Nanobody design against a PaaI family thioesterase from Ignisphaera

This site on the Ignisphaera PaaI family thioesterase mixes acidic side chains with aromatic and aliphatic ones, mostly on loops. A binder has to cover the greasy patches without stranding the carboxylates and backbone groups beside them. All structures and binding effects described here were predicted by computation, and none was measured.

Target sequence: MSFTLSTLPPSLTEVFKIRGVKINESRSCTTLTIEFSPEMLDDYGYIHGSIISTLNIIGAESAARFNIRDGEVLIVVNANLNFIKQPEVFDDLEVESCIVTRTDRLILVSTVIRCGESDIGRGSVLFVIEKIE

Starting nanobody: QVQLVETGGGLVQAGGSLRLSCAASGNISSGFAMGWFRQAPGKQRELVAAIYRNGAIYYADSVKGRFTISRDNTKGSVYLQMNSLKPEDTAVYYCAAGRRIGSDELENYWGRGTQVTVSS

Predicted starting complex, target first:
Amino acid sequence: MSFTLSTLPPSLTEVFKIRGVKINESRSCTTLTIEFSPEMLDDYGYIHGSIISTLNIIGAESAARFNIRDGEVLIVVNANLNFIKQPEVFDDLEVESCIVTRTDRLILVSTVIRCGESDIGRGSVLFVIEKIE
Amino acid sequence: QVQLVETGGGLVQAGGSLRLSCAASGNISSGFAMGWFRQAPGKQRELVAAIYRNGAIYYADSVKGRFTISRDNTKGSVYLQMNSLKPEDTAVYYCAAGRRIGSDELENYWGRGTQVTVSS
């Protein structure tokens, strides 16, 4: 075992342990709660930007998935992320994702990523809906 | 080259305290993240506490509120104050230091470890 500071995070299965999922159907939002792991940190003590970027996408997908039909698949075509700040206290990570707009071909999802009480990222993900026929 | 030497281990009764010290050669503590790992017989090594280059501190859930990590940048030393010790804290404790030196290259150092034994 090595002291894995400042490296890229390990595989998603080694880093992301989902503690829970909350669904707010009336607002078309999901909230994923992920257990914090020190493997998410670099040697400076910052949560790797790749972790926050991955949460943006997997969070957005969780919300979008409740809004597609059987035979439809989601393809990410754009993702934007503002890195807000790094937390002063480490705690579980949350990504709250809400559908902004849905058309026949597109879903736009907004995200807020938090560590404890700190907003550490805000983003959006645009999906194209493809039909399997 | 960086060498890490742990001191302060020993036998202590449950509820007692120990203070571990780690001396680092080369005055590296401000340039590295530093921390303490432990490994009990038959278990995987786990990170107990770390202090990062920006000053952020991590504690494992099992030790929060009982253990305190600190660093003396002028001496290149890192310390672990362990209070309210439990038999479950029995392990070999390793000092570690690490930093990134390239886009995909890590520089990590480990001490040889010091035994902590907490009797019930």

Numbering is sequential along each chain rather than by an antibody scheme, and residues belong to the nanobody unless marked as the target's. Each variant was made from, and compared with, the best design so far, called the reference.

Y52G+I57K had a much lower predicted affinity than the starting design. In CDR2, Y52 had rested against target L5, L41 and D43 to G45, while I57 only grazed target F90. The variant could not be placed reliably, so loss of the ring's packing is a likely but unproven cause.

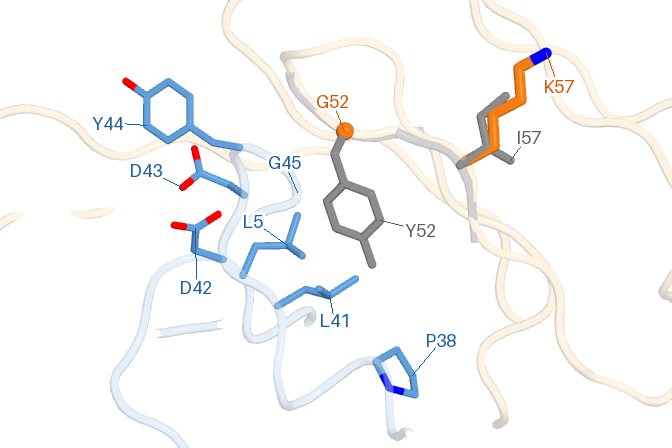
Y52G+I57K overlaid on the earlier pose near target L41 and D43 to G45, with old side chains gray, new ones orange and target residues blue. The close-ups each come from a single predicted structure, whose polar contacts are dashed; some don't hold up in repeat predictions, and the text doesn't count them.

I57T+R100L also strongly underperformed in silico. I57 had been marginal, and R100 in CDR3 had only brushed target S6 and D43. Removing a positive charge near an acidic loop may have hurt, but no dependable model emerged, and such light contacts do not explain the size of the loss.

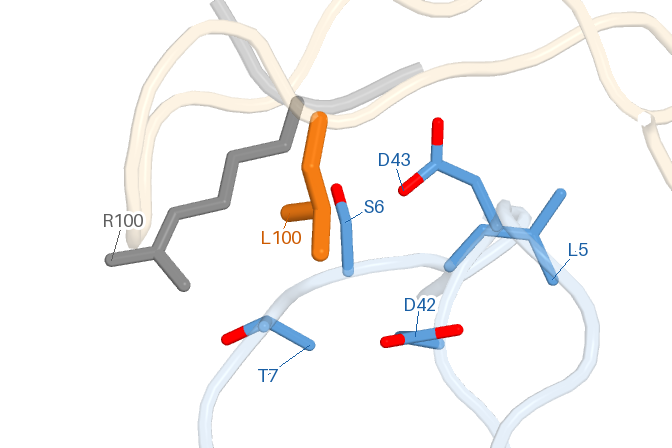
R100L overlaid on the earlier pose near target S6, D42 and D43.

With Y52N+R53E, predicted affinity decreased. R53 had formed a salt bridge with target D43 and a hydrogen bond to target Y44. Glutamate would be expected to repel that aspartate, and asparagine offers less packing surface than tyrosine, though the new binding geometry was uncertain.

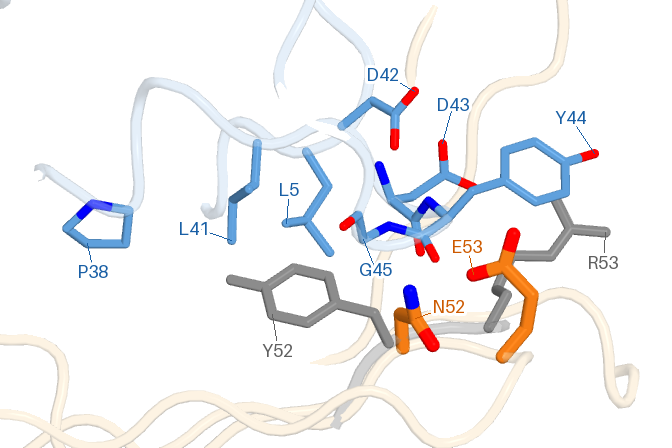
Y52N+R53E overlaid on the earlier pose near target L41, D43 and Y44.

R53L+I57T+G102A outperformed the starting design in silico and became the reference. The nanobody shifted on the target. L53 gave up the salt bridge and hydrogen bonds of arginine but still lay against target Y44, while T57 formed backbone-to-backbone hydrogen bonds with target E88 and F90. A102 just reached target P38 and E39, A56 gained contact with target E88, and framework L47 left target P38. The new backbone pairing plausibly outweighed the losses, although no single mutation can be credited.

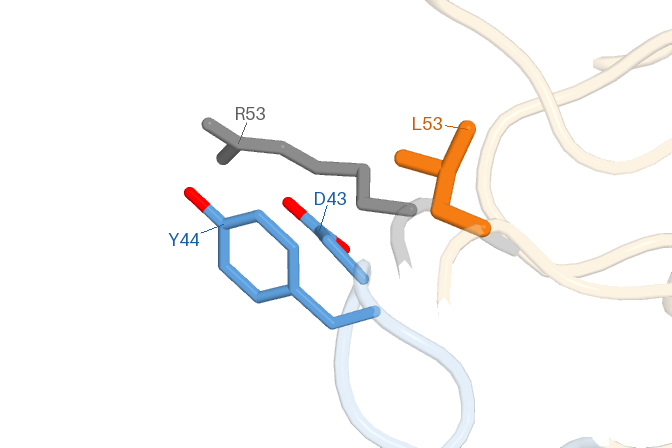
R53L beside target D43 and Y44.

L53W+N54W+R100Y was predicted to destabilize the complex severely. In the shifted pose, N54 had hydrogen-bonded to the backbone of target Y44 and G45, and R100 had bonded to the backbone of target L41 and paired with target D43. Bulky aromatics probably could not reproduce these polar contacts, but there was no trustworthy pose to confirm it.

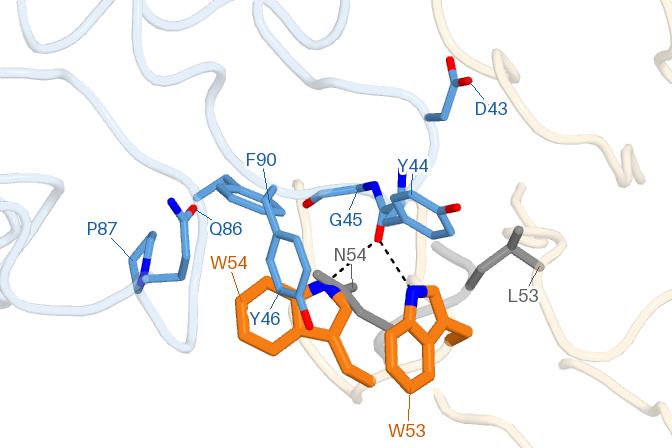
L53W and N54W near target Y44, G45, Y46 and F90.

Predicted affinity increased with A33S+S103T, and both mutations were carried forward. In CDR1, S33 lightly touched target D43, where alanine had no longer held a contact. In CDR3, S103 had only skimmed target E39, whereas T103 hydrogen-bonded to it, including through its backbone. The branched threonine may have held the loop in a better position to meet the carboxylate.

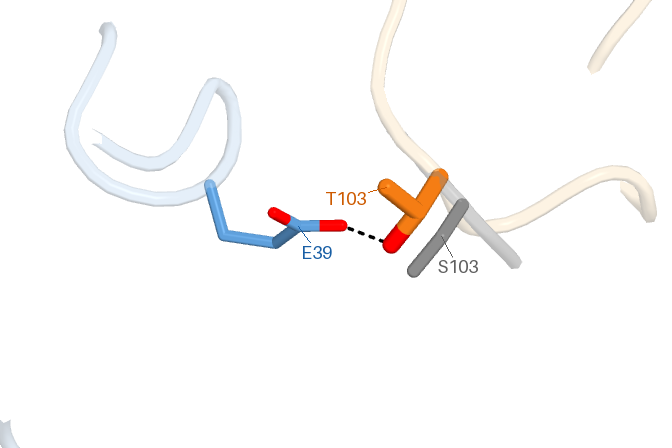
S103T beside target E39.

N54T+R100Y lowered predicted affinity sharply. T54 kept the backbone pairing with target Y44 but lost the other hydrogen bonds that asparagine had made to the backbone of target Y44 and G45, perhaps for lack of reach. Y100 lost the bond to target L41 and sat only loosely there, and T103 lost its bonds to target E39.

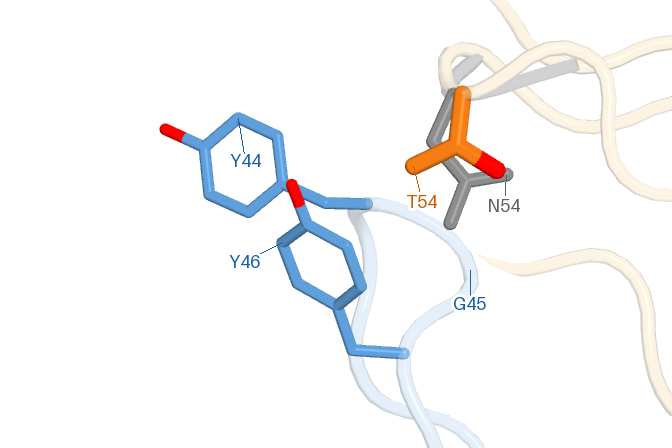
N54T beside target Y44, G45 and Y46.

S33K+Y52I+N54Y underperformed by a wide margin in silico. In the reference, S33 had been at the edge of target D43, Y52 had fitted against target L41, G45 and F90, and N54 had bonded to the adjoining backbone. No reliable pose was found. Losing both the ring at 52 and the amide at 54 is a plausible cause.

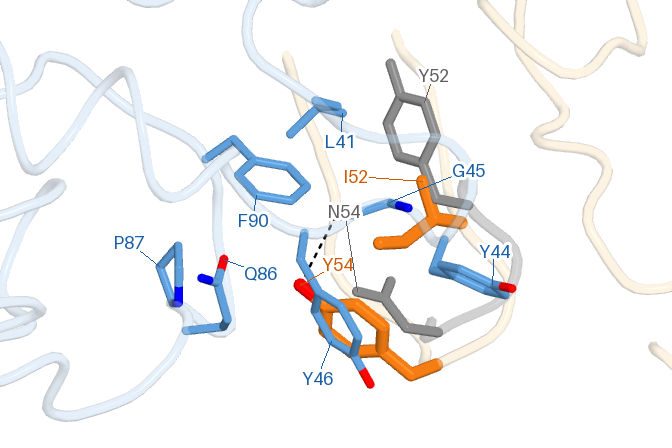
Y52I and N54Y near target L41, Y44, G45 and F90.

For Y52N+Y58M, predicted affinity was far lower. Besides the ring at 52, this removed Y58, which had covered target F36 and P38. The variant's placement was uncertain, but a small amide and a flexible thioether would probably fill this hydrophobic surface less well than flat rings.

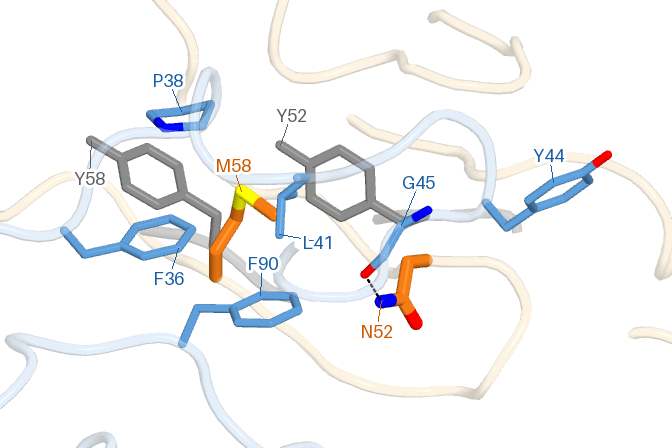
Y52N+Y58M near target F36, P38, L41 and F90.

Y58N+T103P was predicted to destabilize the complex. N58 touched target F36 and F90 but no longer reached target P38. Proline has neither a hydroxyl nor a backbone NH to donate, and P103 lost contact with target E39, as did its neighbor A102.

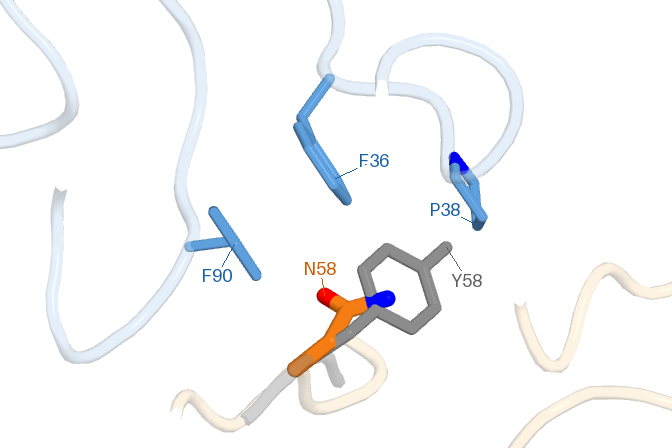
Y58N beside target F36, P38 and F90.

L53F+R100Y brought a large decrease in predicted affinity. F53 lay against target Y44 as leucine had, so the visible damage was in CDR3. Y100 leaned on target D43 instead of engaging target L41 and D42, while A102 lost its packing and T103 its hydrogen bonds with target E39. This resembled N54T+R100Y and suggests that tyrosine at 100 displaced the loop.

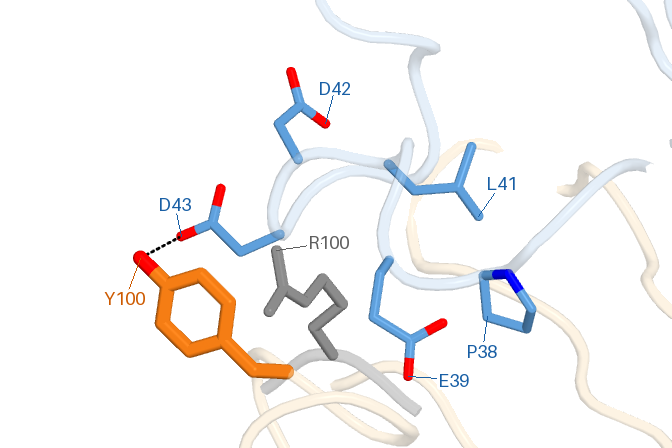
R100Y near target E39, L41, D42 and D43.

Y52T+A102W greatly underperformed in silico. T52 retained target G45 and F90 but lost target L41. W102 left target E39 and extended to target L41 and G45. Although R100 gained a salt bridge with target D43, N54 lost its backbone pairing and packing with target Y44 and its bond to target G45. The indole may have intruded on space that CDR2 needed.

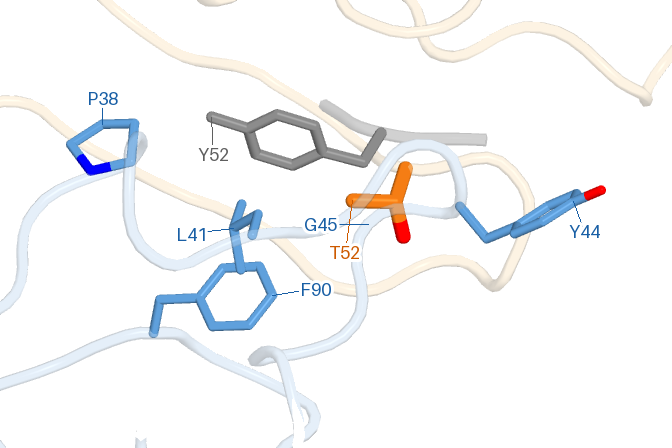
Y52T near target L41, G45 and F90.

Predicted affinity was higher for R100K+E107V, which became the reference. K100 kept the hydrogen bond to the backbone of target L41, packed against that residue and added a bond to the backbone of target E39, although T103 lost its own bonds there. A compact ammonium group may suit these carbonyls better than a broad guanidinium. Position 107 made no lasting contact before or after, but removing a negative charge could also have helped against an acidic site.

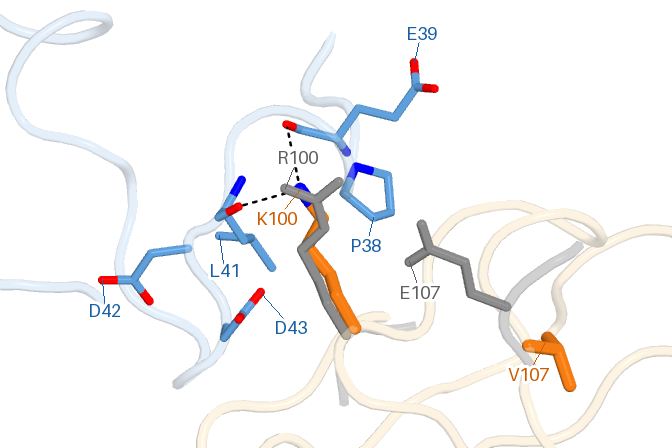
R100K+E107V with target E39, L41, D42 and D43.

S33E+L53Q was predicted to destabilize the complex greatly. Where serine had grazed target D43, E33 grazed target D42, bringing like charges together, and Q53 set a polar side chain against target Y44 in place of leucine. Either could have unsettled CDR3, where K100 lost its bond to target E39 and its packing on target L41, and T103 slipped off target E39.

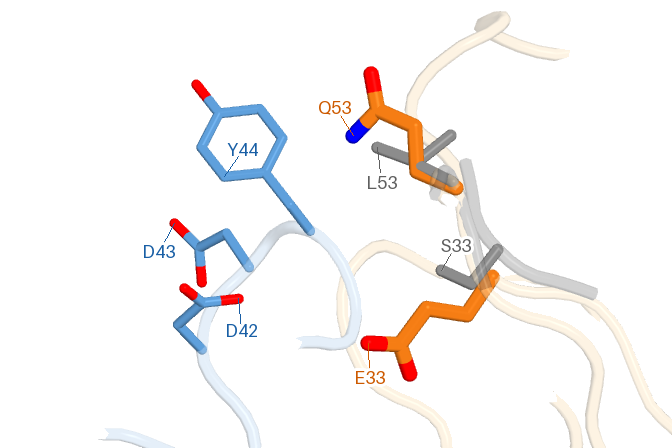
S33E+L53Q near target D42, D43 and Y44.

F32R+N108E left predicted affinity essentially unchanged and was not kept. Neither position engaged the target consistently, before or after. N54 lost a hydrogen bond to the backbone of target Y44 with no evident net cost.

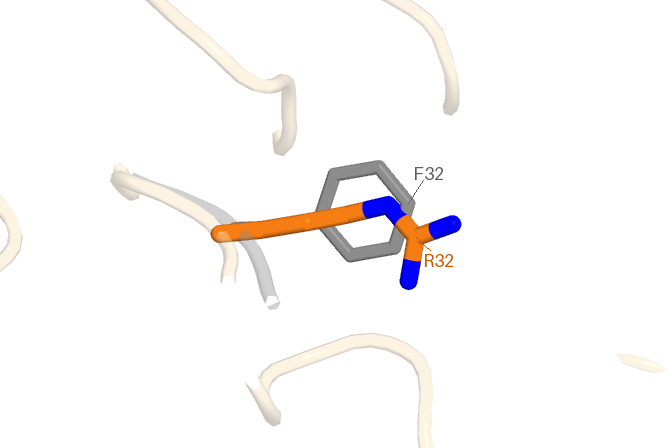
F32R, with no target residue close enough to be drawn.

G31I+F32R+L106S outperformed the reference in silico and replaced it. None of these positions had held a contact, and afterwards only R32 reached the target, lightly, at target D43 and Y44. Its charge suits that neighborhood, but F32R had brought no gain alongside N108E, and the contacts do not explain the improvement.

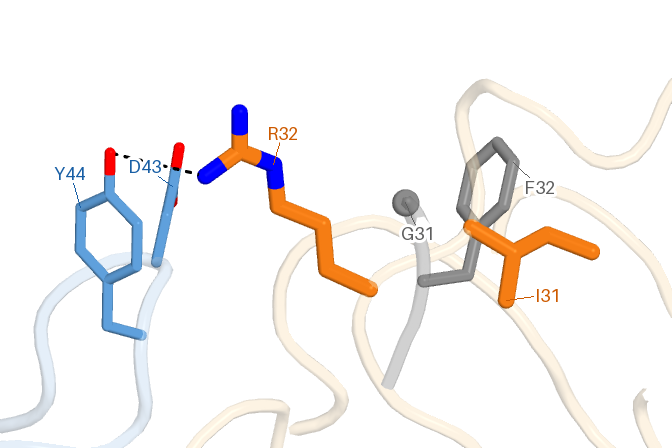
G31I and F32R near target D43 and Y44.

With Y52V+L53I+N54F, predicted affinity decreased steeply. V52 touched only target G45, giving up target L41 and F90, and I53 scarcely reached target Y44. F54 packed against target Y44 and Y46 but made none of asparagine's hydrogen bonds. Y59 also lost target V89, and new packing of K100 on target E39 apparently did not compensate.

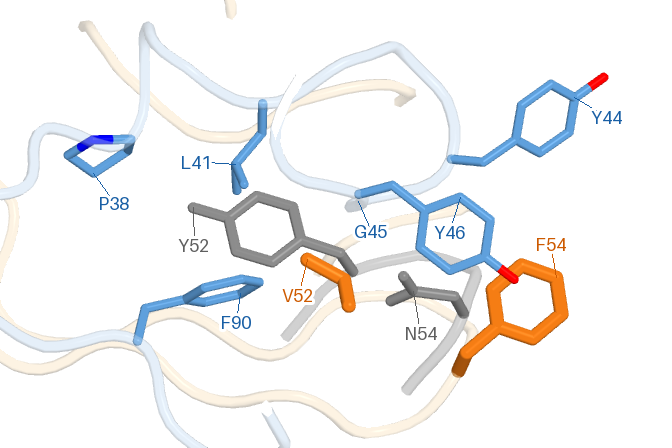
Y52V and N54F near target L41, Y44, Y46 and F90.

The best design overall was therefore G31I+F32R+A33S+R53L+I57T+R100K+G102A+S103T+L106S+E107V. Its predicted affinity was far higher than that of the starting nanobody, and its interface was modelled with confidence.

Final sequence: QVQLVETGGGLVQAGGSLRLSCAASGNISSIRSMGWFRQAPGKQRELVAAIYLNGATYYADSVKGRFTISRDNTKGSVYLQMNSLKPEDTAVYYCAAGRKIATDESVNYWGRGTQVTVSS

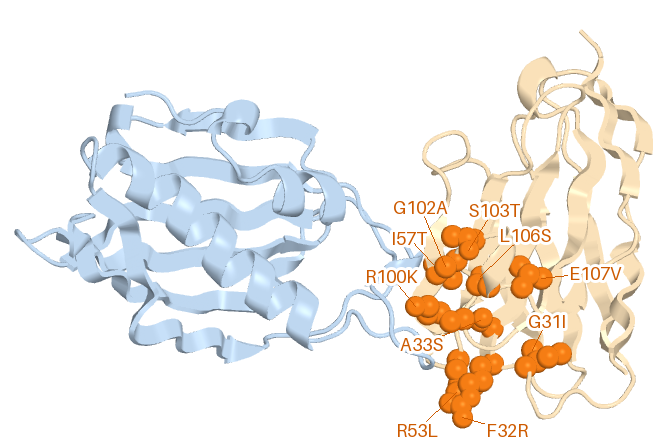
The whole final complex, with the target pale blue, the nanobody pale orange and side chains that differ from the start as orange spheres.

The predictions favored a binder anchored by CDR2. That meant tyrosine at 52 against target L41, G45 and F90, leucine at 53 on target Y44, and asparagine at 54 to bond with the backbone of target Y44 and G45. It also meant backbone pairing between T57 and target E88 and F90, flanked by a small A56, with Y58 over target F36, P38 and F90 and Y59 on target V89. In CDR3 they favored lysine at 100 for the backbone of target E39 and L41, with compact A102 and T103 against the helix at target P38 and E39. Positive charges completed the final interface, R99 pairing with target D43 and framework K64 with target D91.

The predictions disfavored variants with smaller residues at 52, replacements for N54 or Y58, tyrosine or leucine at 100, tryptophan at 102, proline at 103, or acids at 33 or 53 near target D42 and D43. Since every variant combined mutations, these preferences are inferences, best supported at 52, 54 and 100, where the pattern recurred most often.